The target is a DUF2007 domain-containing protein from Marinilabiliaceae, and the sequence here may be just one domain of it. The site is mostly helical, with nonpolar side chains bordered by charged and polar ones, and the binder is a 122-residue nanobody. All structures and outcomes here are computed, so binding is a model's prediction and never a measurement.

Target sequence: MKRIIYGHRVDIEIYKALLEEADITCLVKNEFEEAASAGFGSGLPGNADLFVDESDFDKAETIINAYKESNE

Starting nanobody: QVQLVESGGGSVQPGESLRLSCQASGRGSFITTFAWYRQAPGKQRELVARITLADRAKYGDSAWGRFTISRDNTRNTVYLQMTSLNVEDTAVYYCNGETRKLRPGQPPADYWGRGTQVTVSS

Predicted structure:
């Protein structure tokens, strides 16, 4: 899996929901929770990374960008 | 304030083709599922075709094998390519678009265009 976008958790959950509607497998990793779990004392609370399979990356990026242009 | 605007309707002869377009615009207008419906005089509105964000299409019985639905997410637009038209295809064609709740406090919504007339006659 490859990281496609980093941002505020609320926005990341929206992108995840869009990608799931498009049948794109994705994974959310909370930066703060992942860093704390691995013994690192860094990461911003409320932020997360979104990961997709590399084969879906271009399609997922198109969907996310189209959503942002219509809603931002 | 989401708007759906259809275009491409008109009058044609049996056996000819038309391509309908519908573009969504306005704040919050990213459509997850597009559909085409039609209503002929004296008949109930019926599903012609539906397409999801995964590009999965479903067709009504009257459209199977002759019509093709497609979408362009970069233009927030859905298309209906109609081929081998016959008189029974005469109807007003309506664009439908669904948004889903993606943010807290943003309700899911269902939007309709004003329709475009398709007339097939010799």
């Amino acid at each position: 899996m490859k990281r496609i976008i980093y941002g505020h958790r609320v926005d990341i959950e929206i992108y995840k929901a869009l990608l799931e509607e498009a049948d794109i497998t994705c994974l959310v990793k909370n930066e703060f929770e992942e860093a704390a779990s691995a013994g690192f004392g860094s990461g911003l609370p409320g932020n997360a990374d979104l990961f997709v399979d590399e084969s879906d990356f271009d399609k997922a990026e198109t969907i996310i960008n189209a959503y942002k242009e219509s809603n931002e | 304030q989401v708007q759906l605007v259809e275009s491409g309707g008109g009058s044609v002869q049996p056996g000819e083709s038309l391509r309908l377009s519908c573009q969504a615009s306005g704040r919050g207008s990213f459509i997850t599922t597009f559909a085409w419906y039609r209503q002929a005089p004296g008949k109930q509105r019926e599903l012609v075709a539906r397409i999801t964000l995964a590009d999965r299409a479903k067709y009504g019985d009257s459209a199977w094998g002759r019509f093709t639905i497609s979408r362009d997410n970069t233009r927030n637009t859905v298309y209906l390519q109609m081929t081998s038209l016959n008189v029974e295809d005469t109807a007003v064609y309506y664009c439908n678009g669904e948004t889903r709740k993606l943010r807290p406090g943003q309700p899911p919504a269902d939007y309709w265009g004003r329709g475009t007339q398709v007339t097939v006659s010799s």

Numbering runs sequentially along each chain, without an antibody scheme. Changed residues always belong to the nanobody, and the partners they contact belong to the target. Each variant is compared with the parent sequence, the best design up to that point.

What do G28Y, F30T, R56H and R103Y do together? Gly28 shares a backbone hydrogen bond with target Ser70, and Phe30 rests against Leu18, Ala66 and Tyr67. Arg56 and Arg103 form salt bridges with Asp23 and Asp11, and Arg103 also contacts Ile14.

Result: Predicted affinity falls sharply, and no reliable pose emerges. Losing a ring and two positive charges could each contribute.

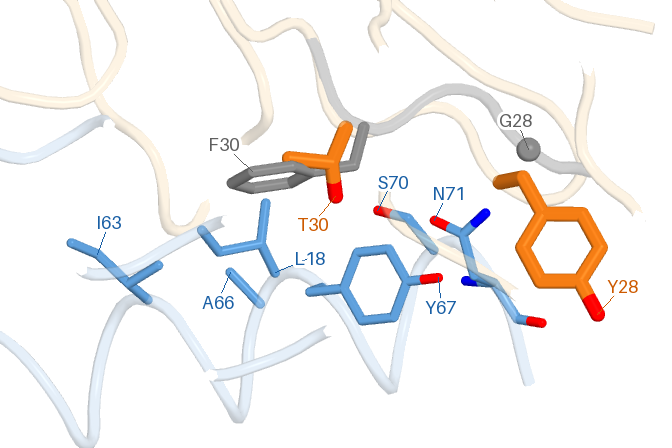
F30T and G28Y overlaid on the parent's pose near target Leu18, Tyr67 and Ser70, with old side chains gray, new ones orange and target residues blue. In every panel, a dashed line is a polar contact in that particular model; some don't hold up in repeat predictions, and the text doesn't count them.

How does A54F fare, where the CDR2 alanine lies against target Ala22 and Asp23?

Result: It is predicted to be very harmful, leaving the binding position uncertain. There is probably too little room for a ring.

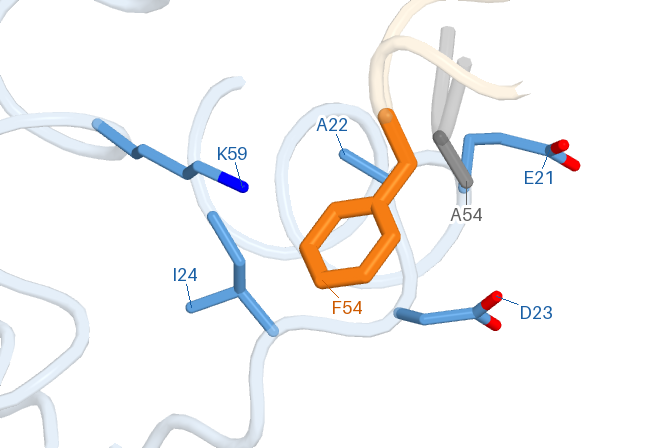
A54F beside target Ala22 and Asp23.

What about R27G, T32V, D55N and R100D? Arg27 grazes target Ser70 and Asp55 grazes Lys59, while Thr32 contacts Glu21 and Arg100 makes a salt bridge to it.

Result: This is expected to be a much weaker binder, with no dependable pose. Turning Glu21's positive partner negative is a plausible cause, though it is not tested alone.

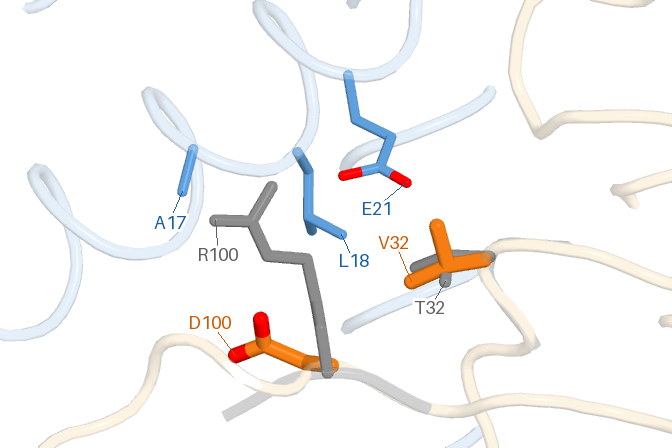
R100D and T32V overlaid on the parent's pose near target Glu21.

What follows from L53R, when Leu53 nestles against target Leu18, Glu21 and Ala22?

Result: The change is predicted to be strongly deleterious, and the model cannot place the nanobody securely. Despite the nearby glutamate, this largely nonpolar spot seems ill suited to a long, charged side chain.

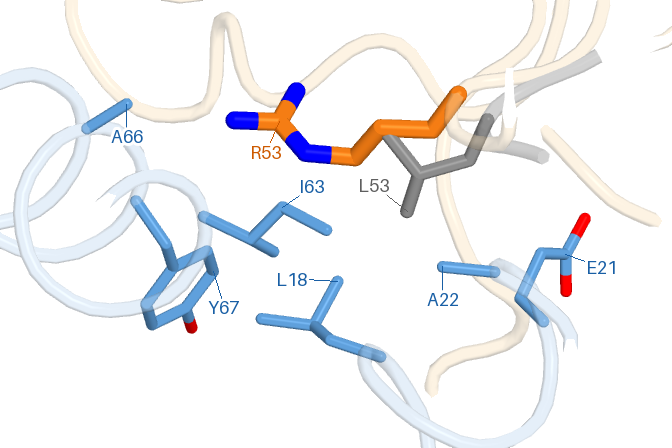
L53R overlaid on the parent's pose near target Leu18, Glu21 and Ala22.

How do I31M, T32D, R56N and L102I combine? Ile31 has no consistent partner, Thr32 touches target Glu21, Arg56 pairs with Asp23, and Leu102 lies on Ile14, Leu18 and Tyr67.

Result: The variant is a poorer predicted binder. Asp32 brings negative charge close to Glu21, Asn56 gives up the salt bridge, and Ile102 reaches only Ala17. Met31 stays clear of the target, while binder Arg103 loses Ile14 and Arg100 adds packing against Glu21. Repulsion and lost contacts may share the blame.

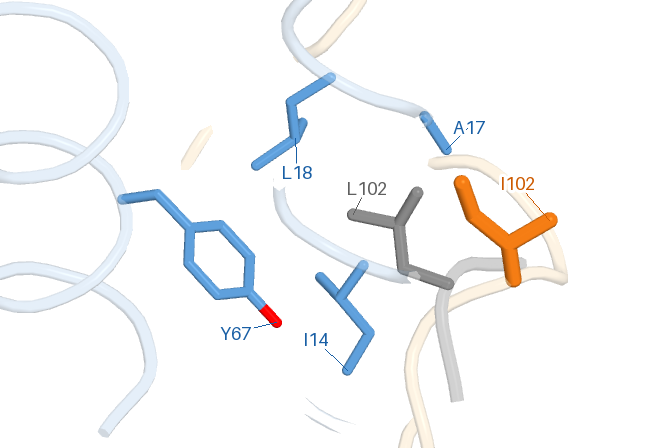
L102I among target Ile14, Ala17, Leu18 and Tyr67.

What does F30M do to the ring's contacts with target Leu18, Ala66 and Tyr67?

Result: Predicted affinity falls. Met30 keeps Ala66 and Tyr67 but misses Leu18, suggesting that a slim chain covers this patch less well than a broad ring.

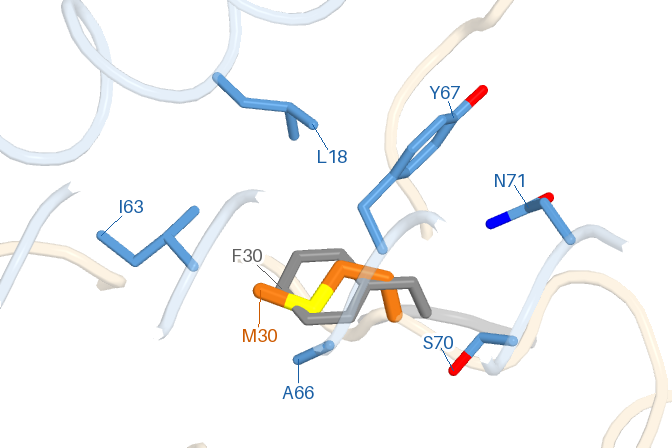
F30M near target Leu18, Ala66 and Tyr67.

And R27N, L53F and A54E together? Arg27 skims target Ser70, Leu53 meets Leu18, Glu21 and Ala22, and Ala54 adjoins Ala22 and Asp23.

Result: A far weaker binder is expected, and no trustworthy pose is found. Extra bulk in CDR2, or an acid beside Asp23, could be responsible.

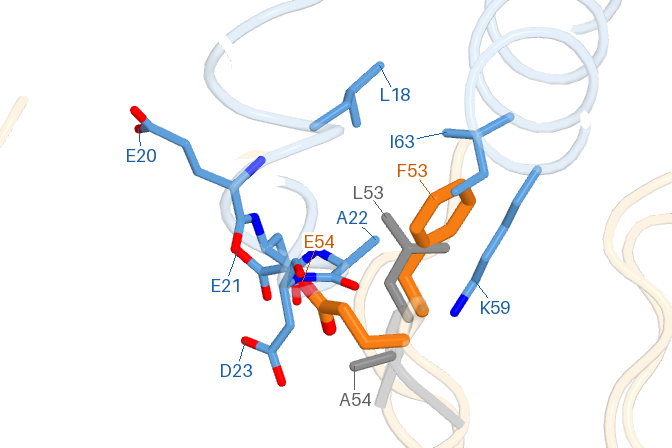
L53F and A54E overlaid on the parent's pose near target Glu21, Ala22 and Asp23.

What comes of G28A, which adds a methyl group where the backbone bonds to target Ser70?

Result: It is predicted to be very harmful, with no settled pose. The contacts do not explain this, since alanine can make the same backbone bond.

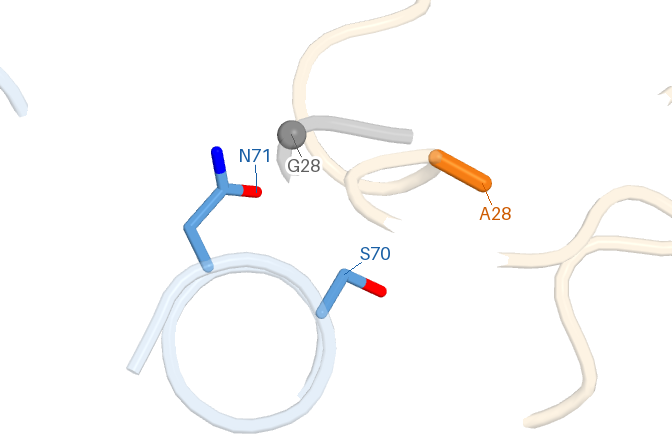
G28A overlaid on the parent's pose beside target Ser70 and Asn71.

Where do S29L, F30Y and R56K lead? Ser29 brushes target Ser70 and Asn71, Phe30 covers Leu18, Ala66 and Tyr67, and Arg56 pairs with Asp23.

Result: Predicted affinity falls steeply, and the pose becomes unreliable. Lysine preserves the charge, so the CDR1 changes are likelier suspects, but none is isolated here.

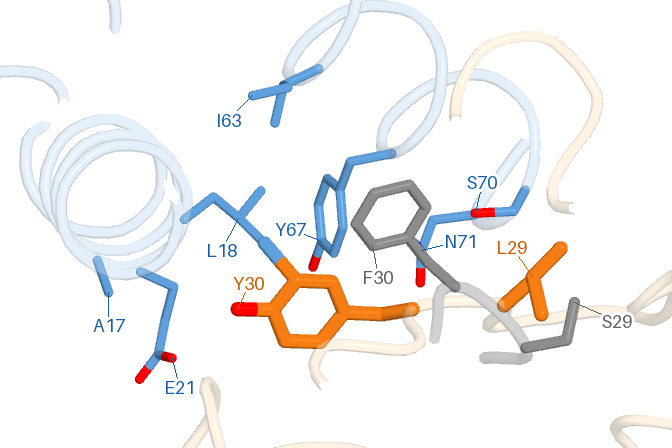
F30Y and S29L near target Leu18, Tyr67, Ser70 and Asn71.

What happens in CDR3 with R100K, L102M and Q106Y? Arg100 forms a salt bridge with target Glu21, Leu102 contacts Ile14, Leu18 and Tyr67, and Gln106 just reaches Asn71.

Result: This is a better predicted binder and becomes the parent sequence. Lys100 lies against Glu21, Met102 touches Ile14 and Leu18, and Tyr106 has no lasting contact. These contacts offer no clear reason for the gain.

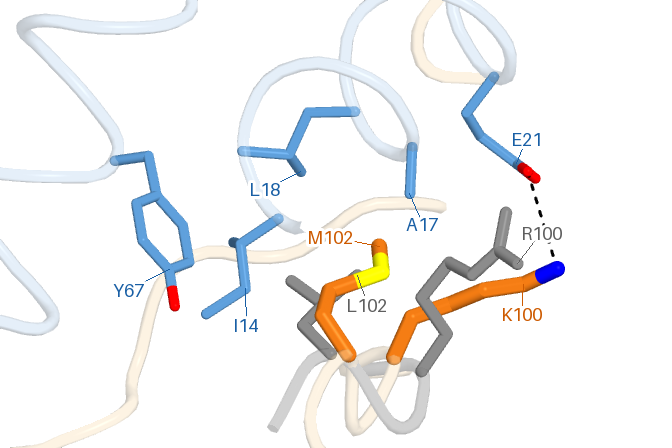
L102M and R100K near target Ile14, Leu18 and Glu21.

What does F30Y do alone? Phe30 still sits on target Leu18, Ala66 and Tyr67, and its backbone now bonds to Asn71.

Result: The change is predicted to be highly deleterious, yielding no convincing pose. The added hydroxyl may crowd the patch or be buried without a partner.

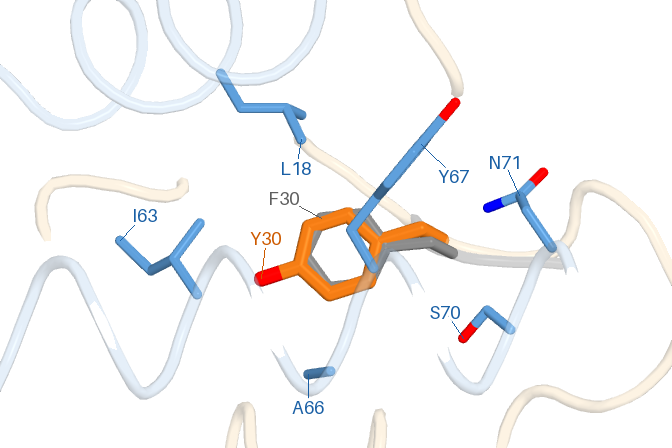
F30Y near target Leu18, Ala66, Tyr67 and Asn71.

How about T32F, given that Thr32 now only grazes target Leu18?

Result: It is predicted to be helpful and is carried forward. Phe32 packs against Leu18 and Glu21, and binder Ser29 gains a backbone hydrogen bond to Asn71. The ring probably fills space that threonine leaves open.

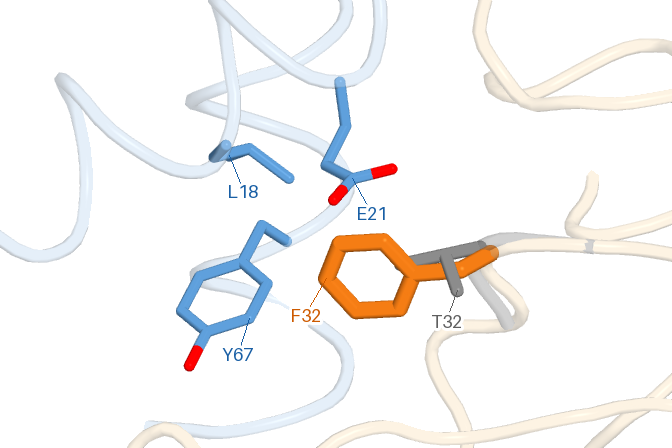
T32F beside target Leu18, Glu21 and Tyr67.

What is the effect of R27L, F30G, R103S and Y106W? Arg27 and Tyr106 lightly touch target Ser70 and Asn71, respectively. Phe30 retains its patch and backbone bond, while Arg103 contacts Ile14 and forms salt bridges with Asp11 and Glu72.

Result: The variant is a much poorer predicted binder, with no credible pose. Removing the Phe30 ring is a likely cause, and the missing arginine may add to it.

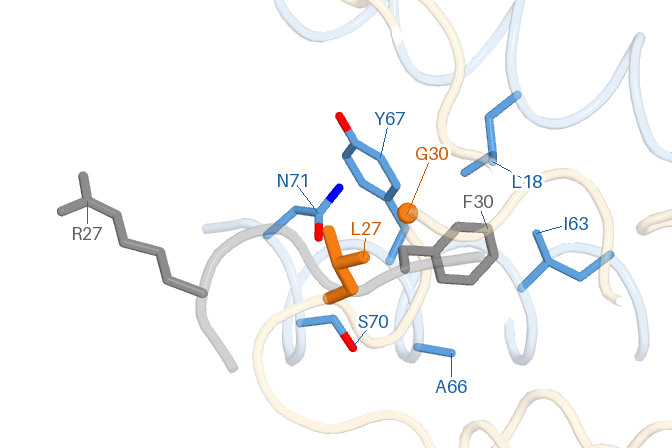
F30G and R27L overlaid on the parent's pose near target Leu18, Tyr67 and Ser70.

What does the reversal M102L do, with Met102 now against target Ile14, Ala17 and Tyr67?

Result: It is predicted to be neutral, and the parent sequence stands. Leu102 contacts Leu18 and Tyr67, so either nonpolar chain seems to serve.

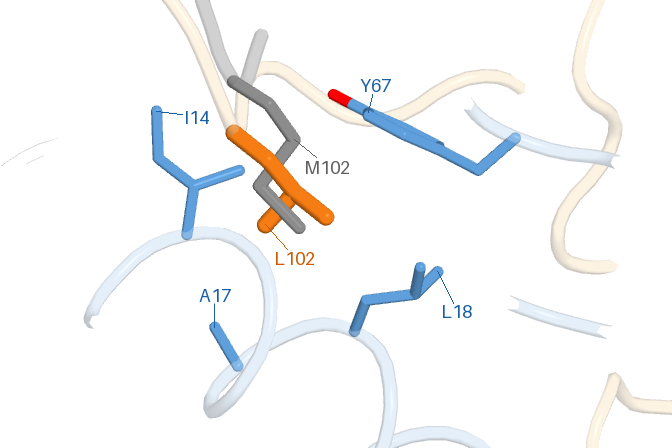
M102L among target Ile14, Ala17, Leu18 and Tyr67.

What if M102L comes with G28Q, A57T and P107E? Met102 has those same partners, Gly28 bonds to target Ser70, and neither Ala57 nor Pro107 has a steady contact.

Result: This is expected to be a stronger binder, and all four changes enter the parent sequence. Leu102 spans Ile14, Ala17, Leu18 and Tyr67, while Thr57 and Glu107 stay off the target. Gln28 keeps the backbone bond, so glycine is not required in this setting. Because M102L alone is neutral, the gain presumably involves the other changes.

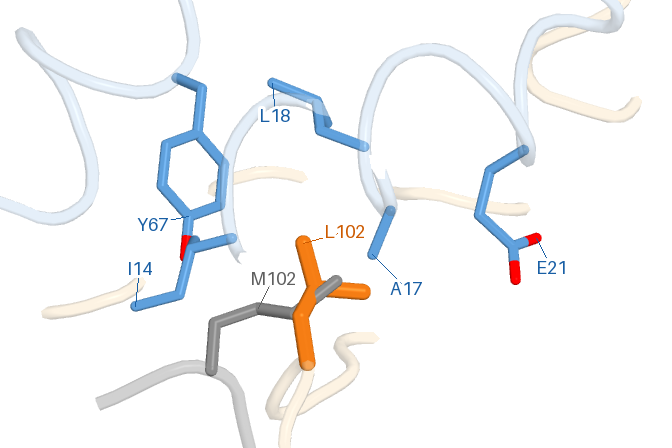
M102L near target Ile14, Ala17, Leu18 and Tyr67.

How do R27A, S29R, L102I and R103K fare? Arg27 skims target Ser70, Ser29's backbone bonds to Asn71, Leu102 spans its nonpolar patch, and Arg103 now only brushes Ile14.

Result: Predicted affinity falls a long way. Ala27 loses contact, and Ile102 keeps only Ile14 and Ala17. Arg29 touches Ser70 and bonds to Glu69's backbone, and Lys103 touches Ile14 and bonds to Glu72's backbone. Binder residues 29 and 30 both lose their bonds to Asn71, which the new contacts apparently cannot offset.

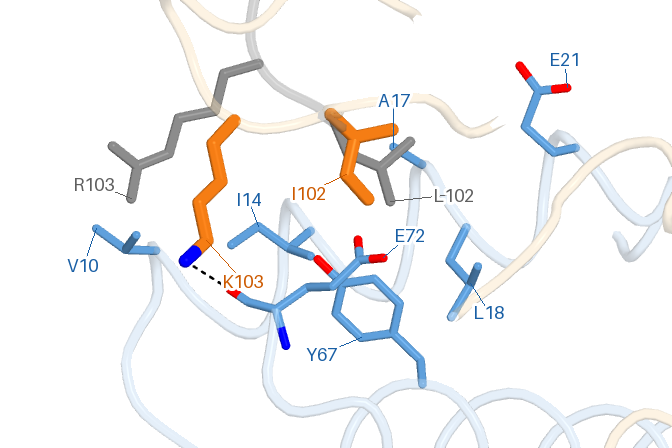
L102I and R103K near target Ile14, Ala17 and Glu72.

What does S29R do by itself, at the serine whose backbone bonds to target Asn71?

Result: It is predicted to be harmful. Arg29 again reaches Glu69's backbone and Ser70, and binder Phe30 picks up Ser70, but both Asn71 bonds disappear. The long side chain may displace the loop. The loss is smaller than in the previous variant, implicating its other changes too.

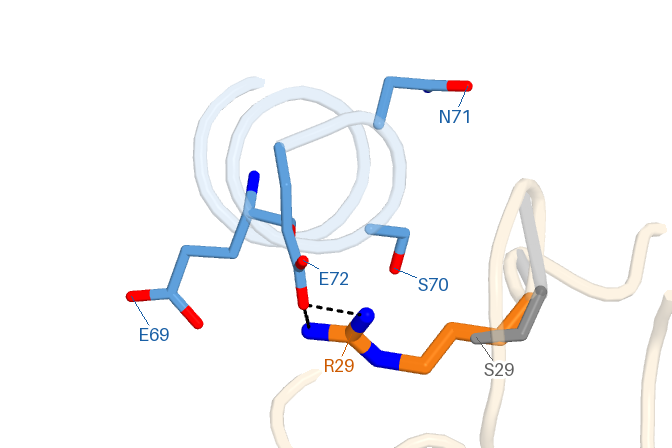
S29R beside target Glu69, Ser70 and Asn71.

What about R27H, S29H and L102Y? Arg27 grazes target Ser70, Ser29 bonds to Asn71, and Leu102 covers Ile14, Ala17, Leu18 and Tyr67.

Result: A much weaker binder is expected. His27 skims Ser70 and Glu72, His29 rests on Ser70, and Tyr102 retains only Ile14 and Ala17. Both Asn71 bonds vanish again, so poor fit in either loop could contribute.

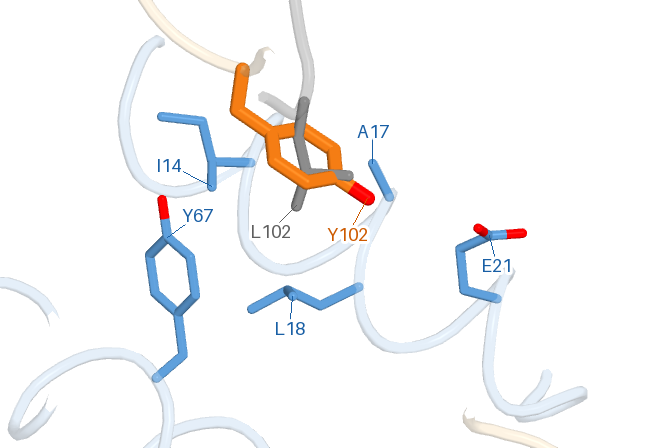
L102Y near target Ile14, Ala17, Leu18 and Tyr67.

How does L102R play out on that same patch of target Ile14, Ala17, Leu18 and Tyr67?

Result: The change is predicted to be severely deleterious. Arg102 holds no steady contact, the Asn71 bonds go, and binder Lys100 stops packing against Glu21. A charge on this nonpolar surface seems to unsettle the wider interface.

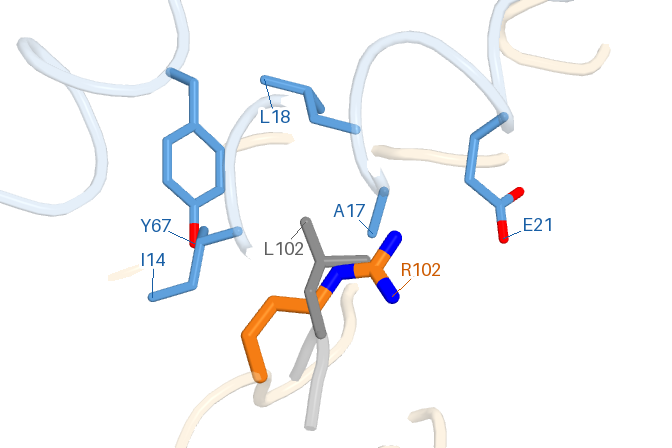
L102R near target Ile14, Leu18 and Tyr67.

The best design overall carries G28Q, T32F, A57T, R100K, Q106Y and P107E, with Leu102 restored. It is a far better predicted binder than the start, and its interface is modelled with confidence.

Final nanobody: QVQLVESGGGSVQPGESLRLSCQASGRQSFIFTFAWYRQAPGKQRELVARITLADRTKYGDSAWGRFTISRDNTRNTVYLQMTSLNVEDTAVYYCNGETKKLRPGYEPADYWGRGTQVTVSS

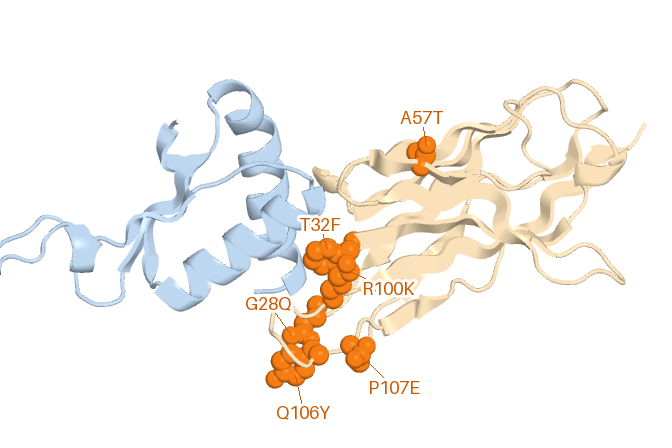
The final complex, with the target pale blue, the binder pale orange and side chains that differ from the start as orange spheres.

What does this target want from a binder? The predictions favor nonpolar cover around its Leu18 and Tyr67, supplied by phenylalanines at binder positions 30 and 32 and leucine or methionine at 102. They favor Leu53 and a small Ala54 against target Ala22, and a CDR1 backbone that bonds to Ser70 and Asn71, with serine at 29. In the final model, binder Lys100, Arg56 and Asp55 form salt bridges with Glu21, Asp23 and Lys59, although none of these is tested alone.

The predictions argue against arginine at binder positions 29, 53 or 102, tyrosine or methionine at 30, a ring at 54 and, at least in the starting design, alanine at 28. More tentatively, they discourage acids facing the target's Glu21 or Asp23.